Minibinder changes against a putative pre-16S rRNA nuclease

Target, a putative pre-16S rRNA nuclease (possibly one domain of it) from a candidate division WWE3 bacterium: MPDKSRKDETLLGIDYGEANIGVALGRNGIATPVQIVSGKNSATAINELARISIENKVDKFILGLPLDHYGKETKQSLAVRAFAKLLKIRTKKPVEFQDENGTSIEALEQSIEMGIPMKKRNMKDHLSAALILRHYYSEKKVSS

Starting minibinder, 65 residues: QGDEDDEGSEDDEELRAYLKELYRLQIEELEEQLSQPDAPRWPEWMRDFLEEGRAEFRAELRALQ

Predicted complex (target, then binder):
Amino acid sequence: MPDKSRKDETLLGIDYGEANIGVALGRNGIATPVQIVSGKNSATAINELARISIENKVDKFILGLPLDHYGKETKQSLAVRAFAKLLKIRTKKPVEFQDENGTSIEALEQSIEMGIPMKKRNMKDHLSAALILRHYYSEKKVSS
Amino acid sequence: QGDEDDEGSEDDEELRAYLKELYRLQIEELEEQLSQPDAPRWPEWMRDFLEEGRAEFRAELRALQ
Repeated sequence: MPDKSRKDETLLGIDYGEANIGVALGRNGIATPVQIVSGKNSATAINELARISIENKVDKFILGLPLDHYGKETKQSLAVRAFAKLLKIRTKKPVEFQDENGTSIEALEQSIEMGIPMKKRNMKDHLSAALILRHYYSEKKVSS
Repeated sequence: QGDEDDEGSEDDEELRAYLKELYRLQIEELEEQLSQPDAPRWPEWMRDFLEEGRAEFRAELRALQ
């Protein structure tokens, strides 16, 4: 019987990109940006994420899925699905998708509202990963 | 109906070829790491972690062939 009421489940939020992969940790409804992993070699990236998942005792991955305005697959969303398959094989952990529509724009807007310098805004990928987890938690709260 | 079979057959072959390539790249990376001169000196859990990953991708590749 799945335990959907487990409140201490550890999540790893992933904002996949061909150059950079943003990583955030989620625990008890709190999303924390952690790091950026290079996306230039997917095999290296999968191995690094697998190691991070062991070190942080991750139970599940949440991957942002960048569909278009009409909910259709994009070149990027297909790449995310392939990456998710590799990650599931490598780690044997469940992978769920979170619709990423608007997450990168929201991350930029929040960095501006917080007064974060332009230089730090170039590190938006792990902030986007944290927003993916924040949206995931928001949808789970509605299912109380 | 045969339309479903024809449609699925062509897409399946393209997907299968794509997955074979991805799995081969994963295996190659793991083999490169295991072939490092220091690999025999690494902690046992580290070698086991890499070897398990290699075995899993090899099994997935065999299932596609």

The site is a mostly helical surface of the target, where hydrophobic A43, I46, A50, A82, L86 and I89 lie among polar T44, K85, R90 and K92. The starting binder meets it with Y18, L19, L22, Y23, Q26 and E29 from helix 1, and F49, E56, F57 and E60 from helix 2.

All structures and binding outcomes here are computed, not measured. Each step changes the binder and is compared with the reference, the best design up to that point, which is initially the starting sequence.

Step 1. D12E and Y18M in helix 1 are combined with F49Y in helix 2. D12 has no lasting target contact, Y18 rests on target A82, and F49 lies against target A50, I54 and R90, with a backbone hydrogen bond to R90. The set is predicted to be highly damaging. The variant has no reliable placement on the target, and no single change can be blamed.

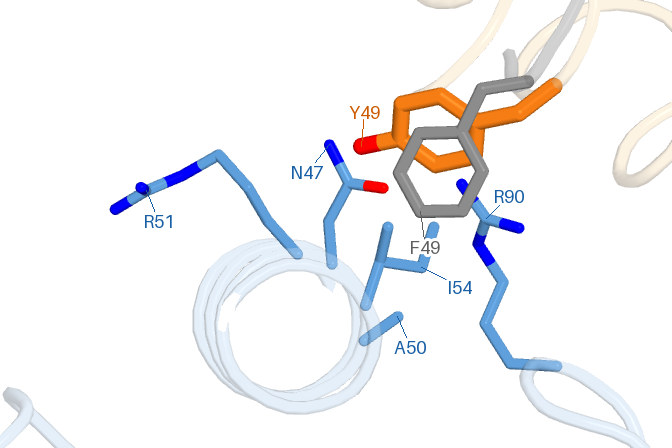
F49Y overlaid on the reference pose near target N47, A50, I54 and R90, with the old side chain gray, the new one orange and target residues blue. These views use one predicted model apiece and draw its polar contacts as dashes; the description keeps to bonds found in a majority of the models.

Step 2. E29F replaces a helix 1 glutamate that touches target A43 and T44 and hydrogen-bonds to T44. The variant is far inferior by the score, and its binding mode is uncertain. Phenylalanine cannot make that hydrogen bond, on which this reference may depend.

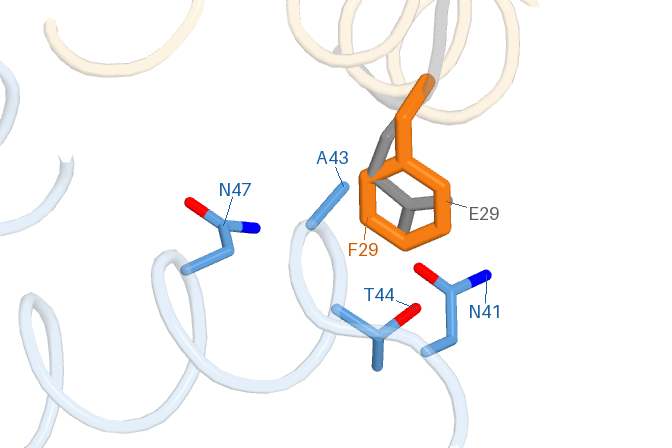
E29F overlaid on the reference pose near target A43, T44 and N47.

Step 3. E29K, E56K and E60R turn acidic side chains basic. E29 bonds to target T44, while in helix 2, E56 forms a salt bridge with target K92 and E60 leans on target I89. The reversal is predicted to be strongly deleterious. No dependable pose emerges. Repulsion from target R90 and K92 is plausible, though the changes are not separated.

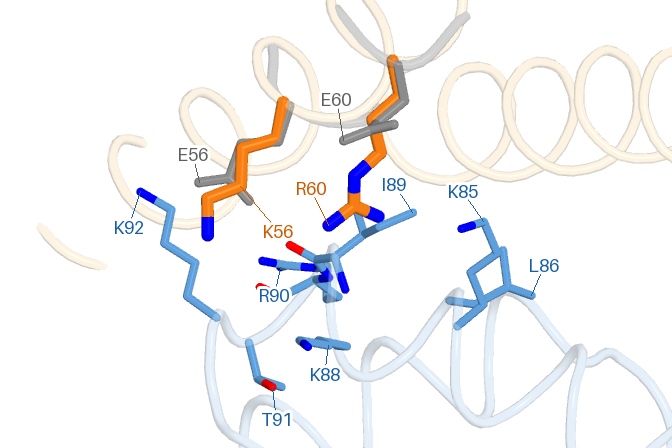
E56K and E60R overlaid on the reference pose near target I89, R90 and K92.

Step 4. Q26S shortens a helix 1 side chain that fits against target A43, I46 and L86. This is predicted to be very harmful. The binder finds no clear position, perhaps because serine is too short to fill the space between those residues.

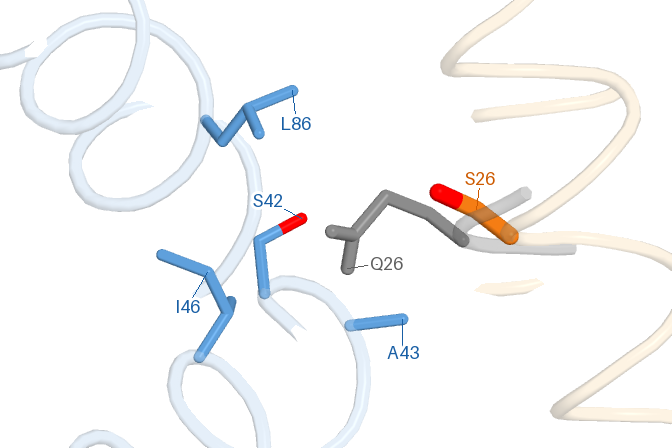
Q26S overlaid on the reference pose near target A43, I46 and L86.

Step 5. L22F, L25T and E29L all fall in helix 1. L22 sits on target L86, L25 grazes target A43, and E29 bonds to target T44. By the score, the variant is inferior. Its pose is unresolved, so crowding by F22, the lower helix propensity of T25 and loss of the T44 bond all remain possible causes.

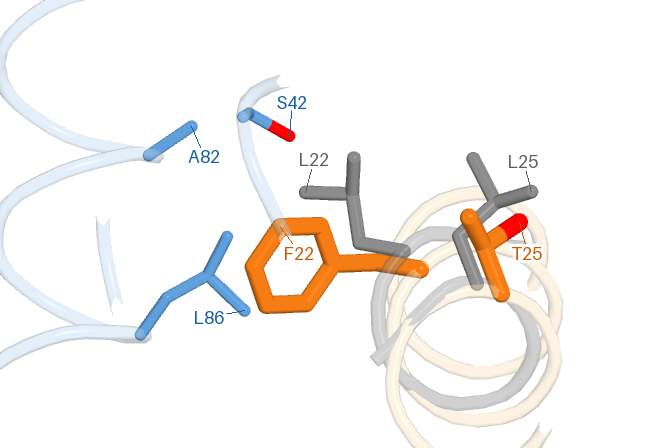
L22F and L25T overlaid on the reference pose near target S42, A82 and L86.

Step 6. L25F enlarges the leucine that only brushes target A43. The change is predicted to be deleterious. The modelled complex is uncertain, and so marginal an original contact does not explain the loss.

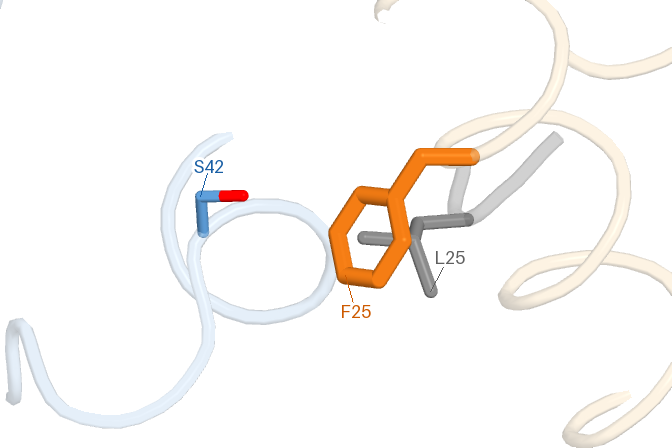
L25F beside target S42.

Step 7. F57Y adds a hydroxyl to the helix 2 ring that nestles against target L86, I89 and R90. It is predicted to be severely damaging. No trustworthy pose remains. A largely nonpolar niche may offer the hydroxyl neither room nor a partner.

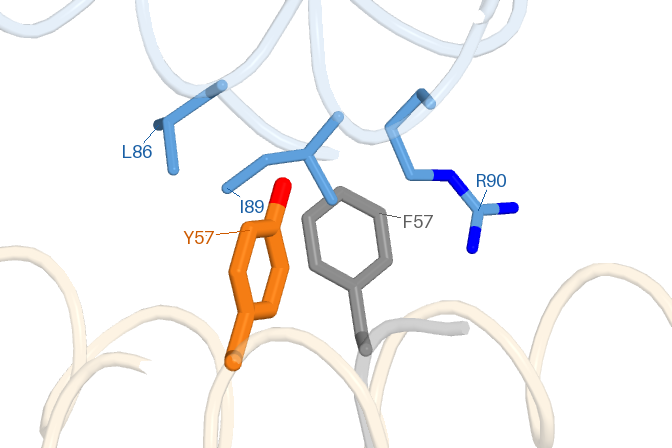
F57Y with target L86, I89 and R90.

Step 8. L30H and L34M in helix 1 accompany E60D in helix 2. L30 lightly touches target N47 and R90, L34 makes no regular contact, and E60 rests on target I89. The result is much inferior by the score. With no settled pose, the cause cannot be traced to any one change.

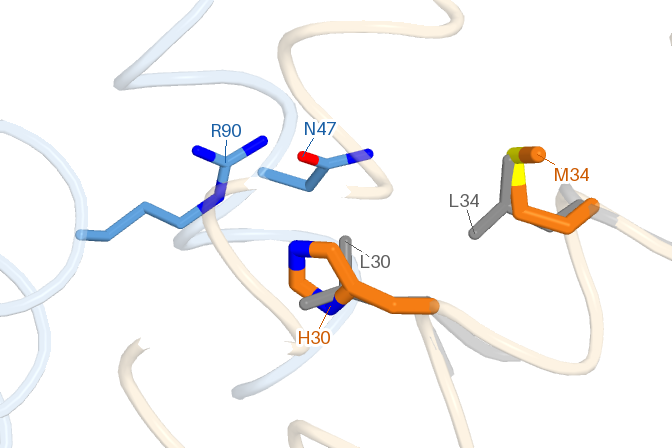
L30H and L34M overlaid on the reference pose near target N47 and R90.

Step 9. G53E puts an acidic side chain on a helix 2 glycine that just reaches target R90. The change is predicted to be strongly harmful. The binder's placement becomes doubtful. Although the charge complements arginine, there may be no space for a glutamate here.

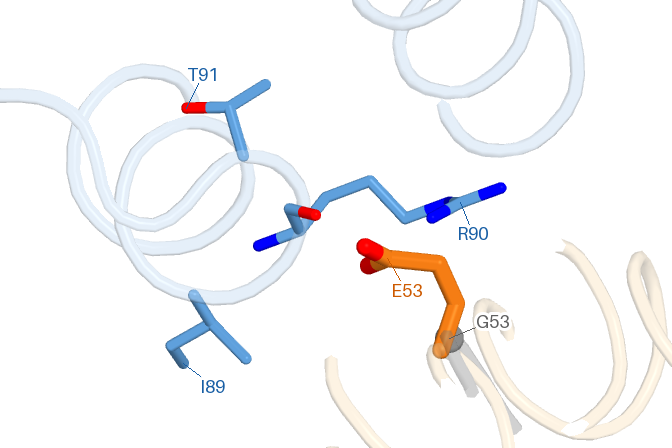
G53E overlaid on the reference pose near target I89, R90 and T91.

Step 10. L30D puts an acid in place of the leucine that skims target N47 and R90. It is predicted to be highly beneficial, and the variant becomes the first replacement for the starting reference. D30 hydrogen-bonds to N47 and forms a salt bridge with R90, probably satisfying polar groups that leucine could not. Farther along helix 1, binder D11 and E14 now meet target L78, and binder L15 meets target R81. Binder F49 leaves target I54, and binder E56 no longer lies snugly against target K92.

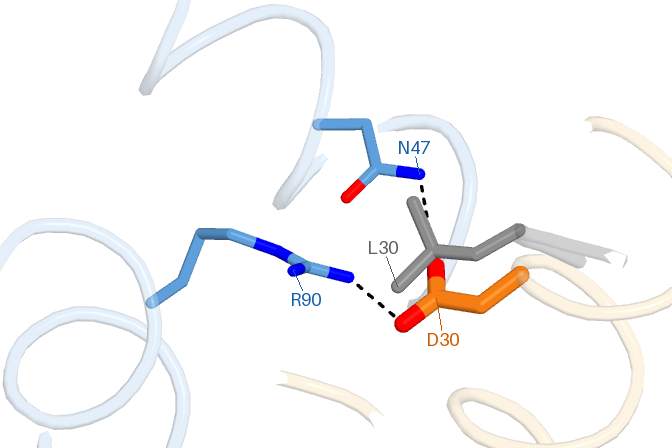
L30D with target N47 and R90.

Step 11. Y18M is made alone. In the current reference, Y18 covers target L78, A79 and A82 and hydrogen-bonds to the backbone of target K75. The change is predicted to be advantageous and is carried forward. M18 gives up the hydrogen bond but stays against L78 and A79. A flexible, nonpolar chain may fit this patch better than a rigid ring. The same change was part of step 1, showing how little a combined result says about each member.

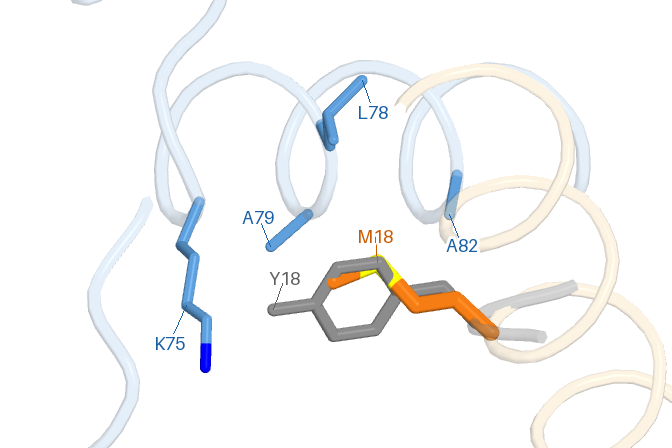
Y18M with target K75, L78, A79 and A82.

Step 12. E29F is applied to the present reference, where E29 touches only target A43. It is predicted to be neutral and is not kept. F29 reaches target A43 and N47, while binder Q26 loses a hydrogen bond to the A43 backbone. The contrast with step 2 may arise because E29 no longer has a bond to target T44 to lose.

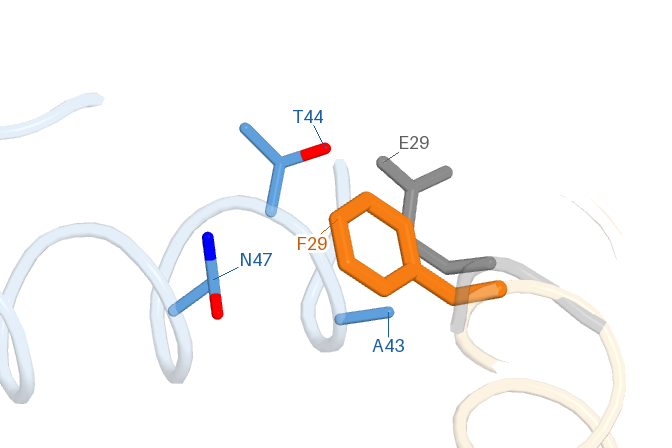
E29F with target A43, T44 and N47.

Step 13. E29F is joined by F49Y and L50Y in helix 2. E29 touches target A43, F49 lies on target A50 and R90 with a backbone bond to R90, and L50 has slight contact with target N47 and R90. The variant is superior by the score, so all three changes enter the reference. Y49 retains the old contacts, and also rests on and hydrogen-bonds to N47. F29 meets A43 and N47, and Y50 stays peripheral. Binder Q26 trades its hydrogen bonds to target A43 and N47 for one to R90. Since E29F alone was neutral, the gain probably involves the tyrosines, but neither is tested in isolation.

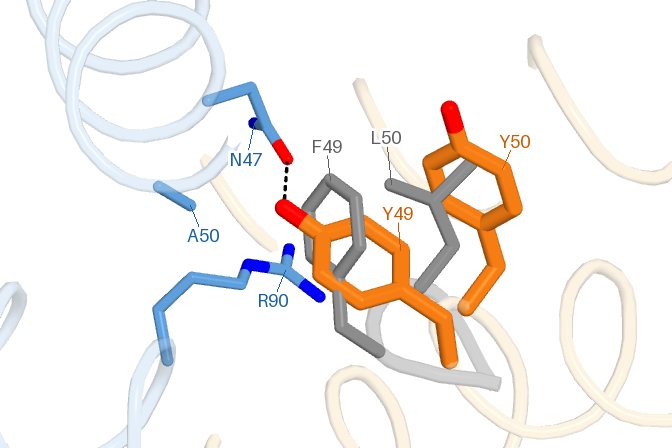
F49Y and L50Y with target N47, A50 and R90.

Step 14. S9T alters an early helix 1 residue with no persistent target contact. The change is predicted to be harmless but brings no gain, and the reference stands. T9 also stays clear of the target, which likely explains the lack of effect.

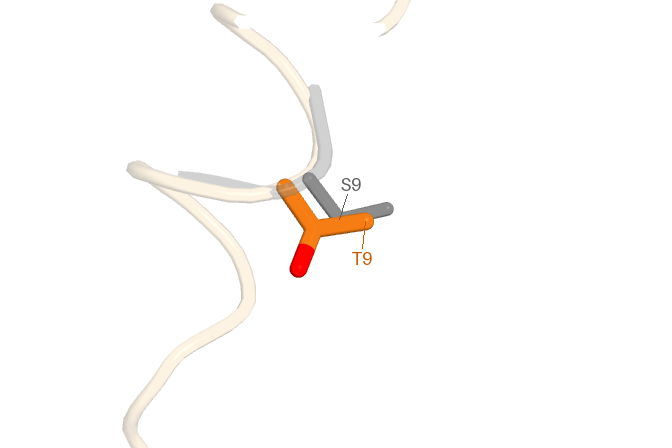
S9T, with no target residue close enough to draw.

Step 15. D11E, L25Y and F57I are made together. D11 touches target E73 and L78, L25 grazes target S42 and A43, and F57 sits against target L86, I89 and R90. The combination is predicted to be harmful and is dropped. E11 keeps the same partners, and Y25 meets A43 and hydrogen-bonds to target N41, but I57 holds only L86. Binder Q26 loses target I46 and R90, and binder F29 loses target N47, while binder E14, L15 and Y49 gain contacts. Thinner packing around positions 26 and 57 may outweigh the additions, although a ring at 25 was also unfavorable in step 6.

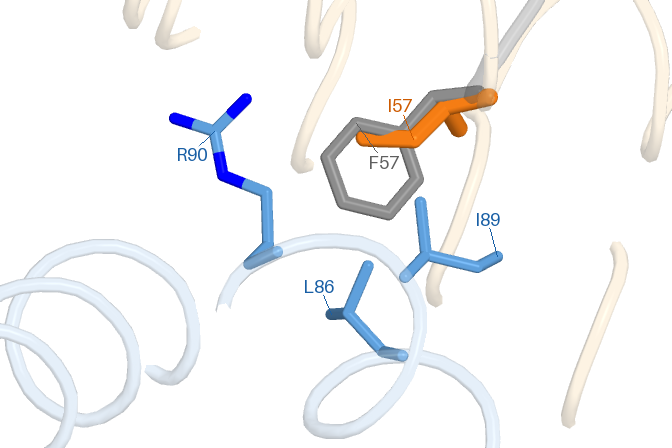
F57I with target L86, I89 and R90.

Step 16. G8E replaces a helix 1 glycine that does not consistently touch the target. It is predicted to be tolerated, with no advantage, and is not adopted. E8 finds no partner either, and any help it gives the helix does not show.

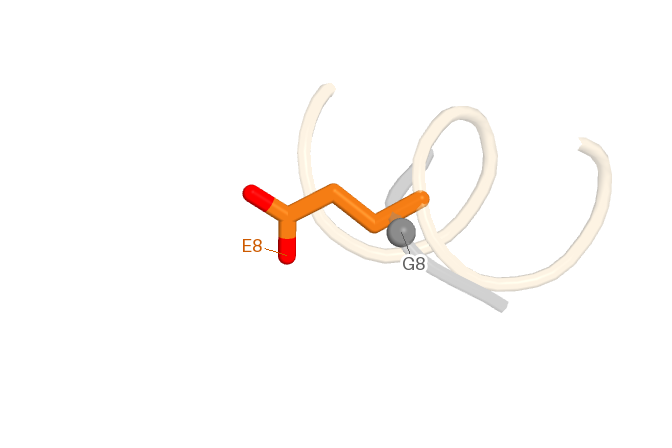
G8E, with no target residue near enough to show.

Step 17. A59R adds a long, basic side chain at a helix 2 position without steady target contact. The variant and the reference are about level by the score, so the reference stays. R59 does not engage the target, presumably keeping its charge away from the basic residues there.

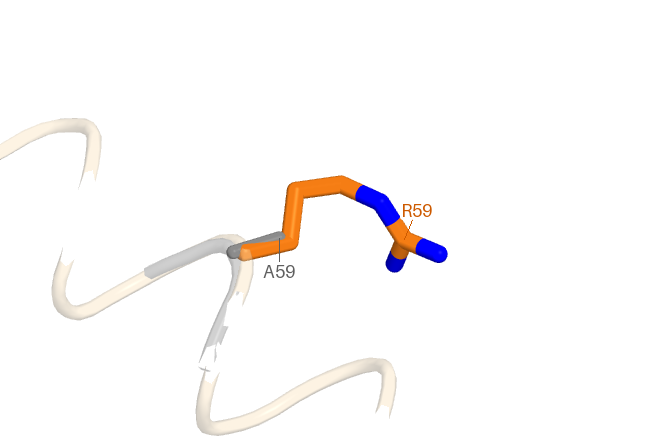
A59R, with no target residue within drawing range.

Step 18. E4A removes a charge near the binder's N-terminus, where E4 has no stable target contact. The change is predicted to be neutral and is left out. Binder A4 likewise remains off the interface, so the charge appears dispensable.

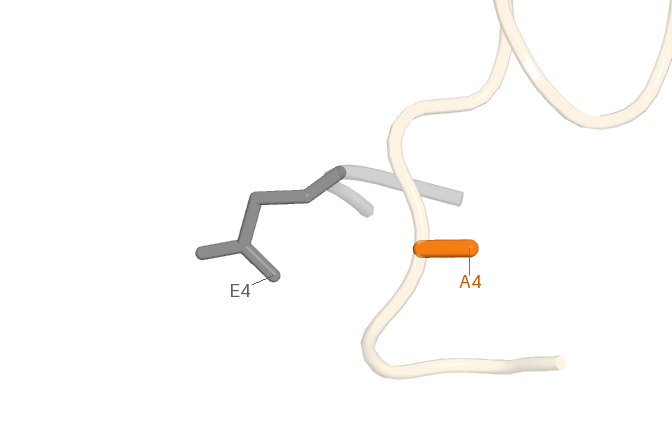
E4A, with no target residue close enough to appear.

Step 19. F29Y adds a hydroxyl to the ring that rests on target A43 and N47. It is predicted to be harmless, without improving on the reference. Y29 keeps the same partners and gains no hydrogen bond, suggesting that the hydroxyl has little to do here.

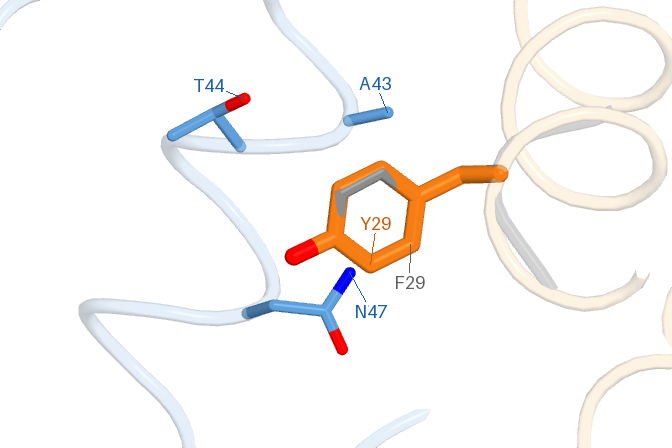
F29Y with target A43, T44 and N47.

The best design overall is that of step 13, carrying Y18M, E29F, L30D, F49Y and L50Y. It is far superior to the start by the score, and its interface is modelled with confidence.

Final sequence: QGDEDDEGSEDDEELRAMLKELYRLQIEFDEEQLSQPDAPRWPEWMRDYYEEGRAEFRAELRALQ

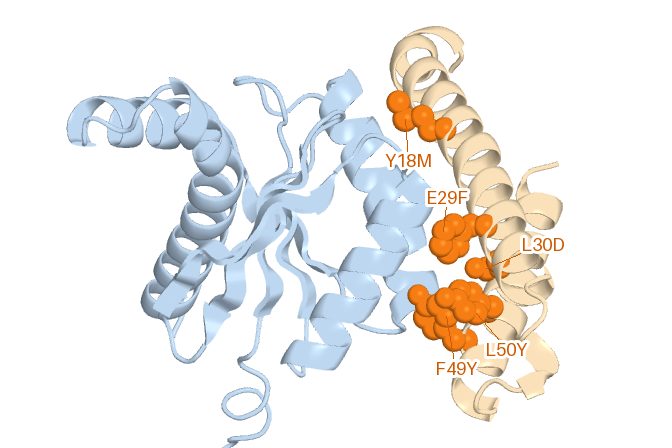
The whole final complex, with the target pale blue, the binder pale orange and the side chains that differ from the start as orange spheres.

The predictions favor a binder that combines polar contacts around target N47 and R90 with close packing from target L78 to I89. The clearest gain comes from aspartate at binder position 30, which ends up salt-bridged to R90. Around it, binder Q26 hydrogen-bonds to R90 and Y49 bonds to both N47 and R90, though tyrosine at 49 and 50 is supported only in combination.

On the hydrophobic stretch, the predictions favor methionine at binder 18 over target L78, A79 and A82, a side chain of glutamine's reach at 26, and phenylalanine at 57 against target L86, I89 and R90. Binder L15, L19, L22 and Y23 fill out this face and E56 pairs with target K92, but none is varied alone. Once D30 and M18 are in place, position 29 accepts glutamate or an aromatic ring, and the changes tried at 4, 8, 9 and 59 make little difference.

The changes to avoid, judged mostly on the starting design, are serine at 26, glutamate at 53, tyrosine at 57, a ring at 25, and the joint reversal of charge at 29, 56 and 60.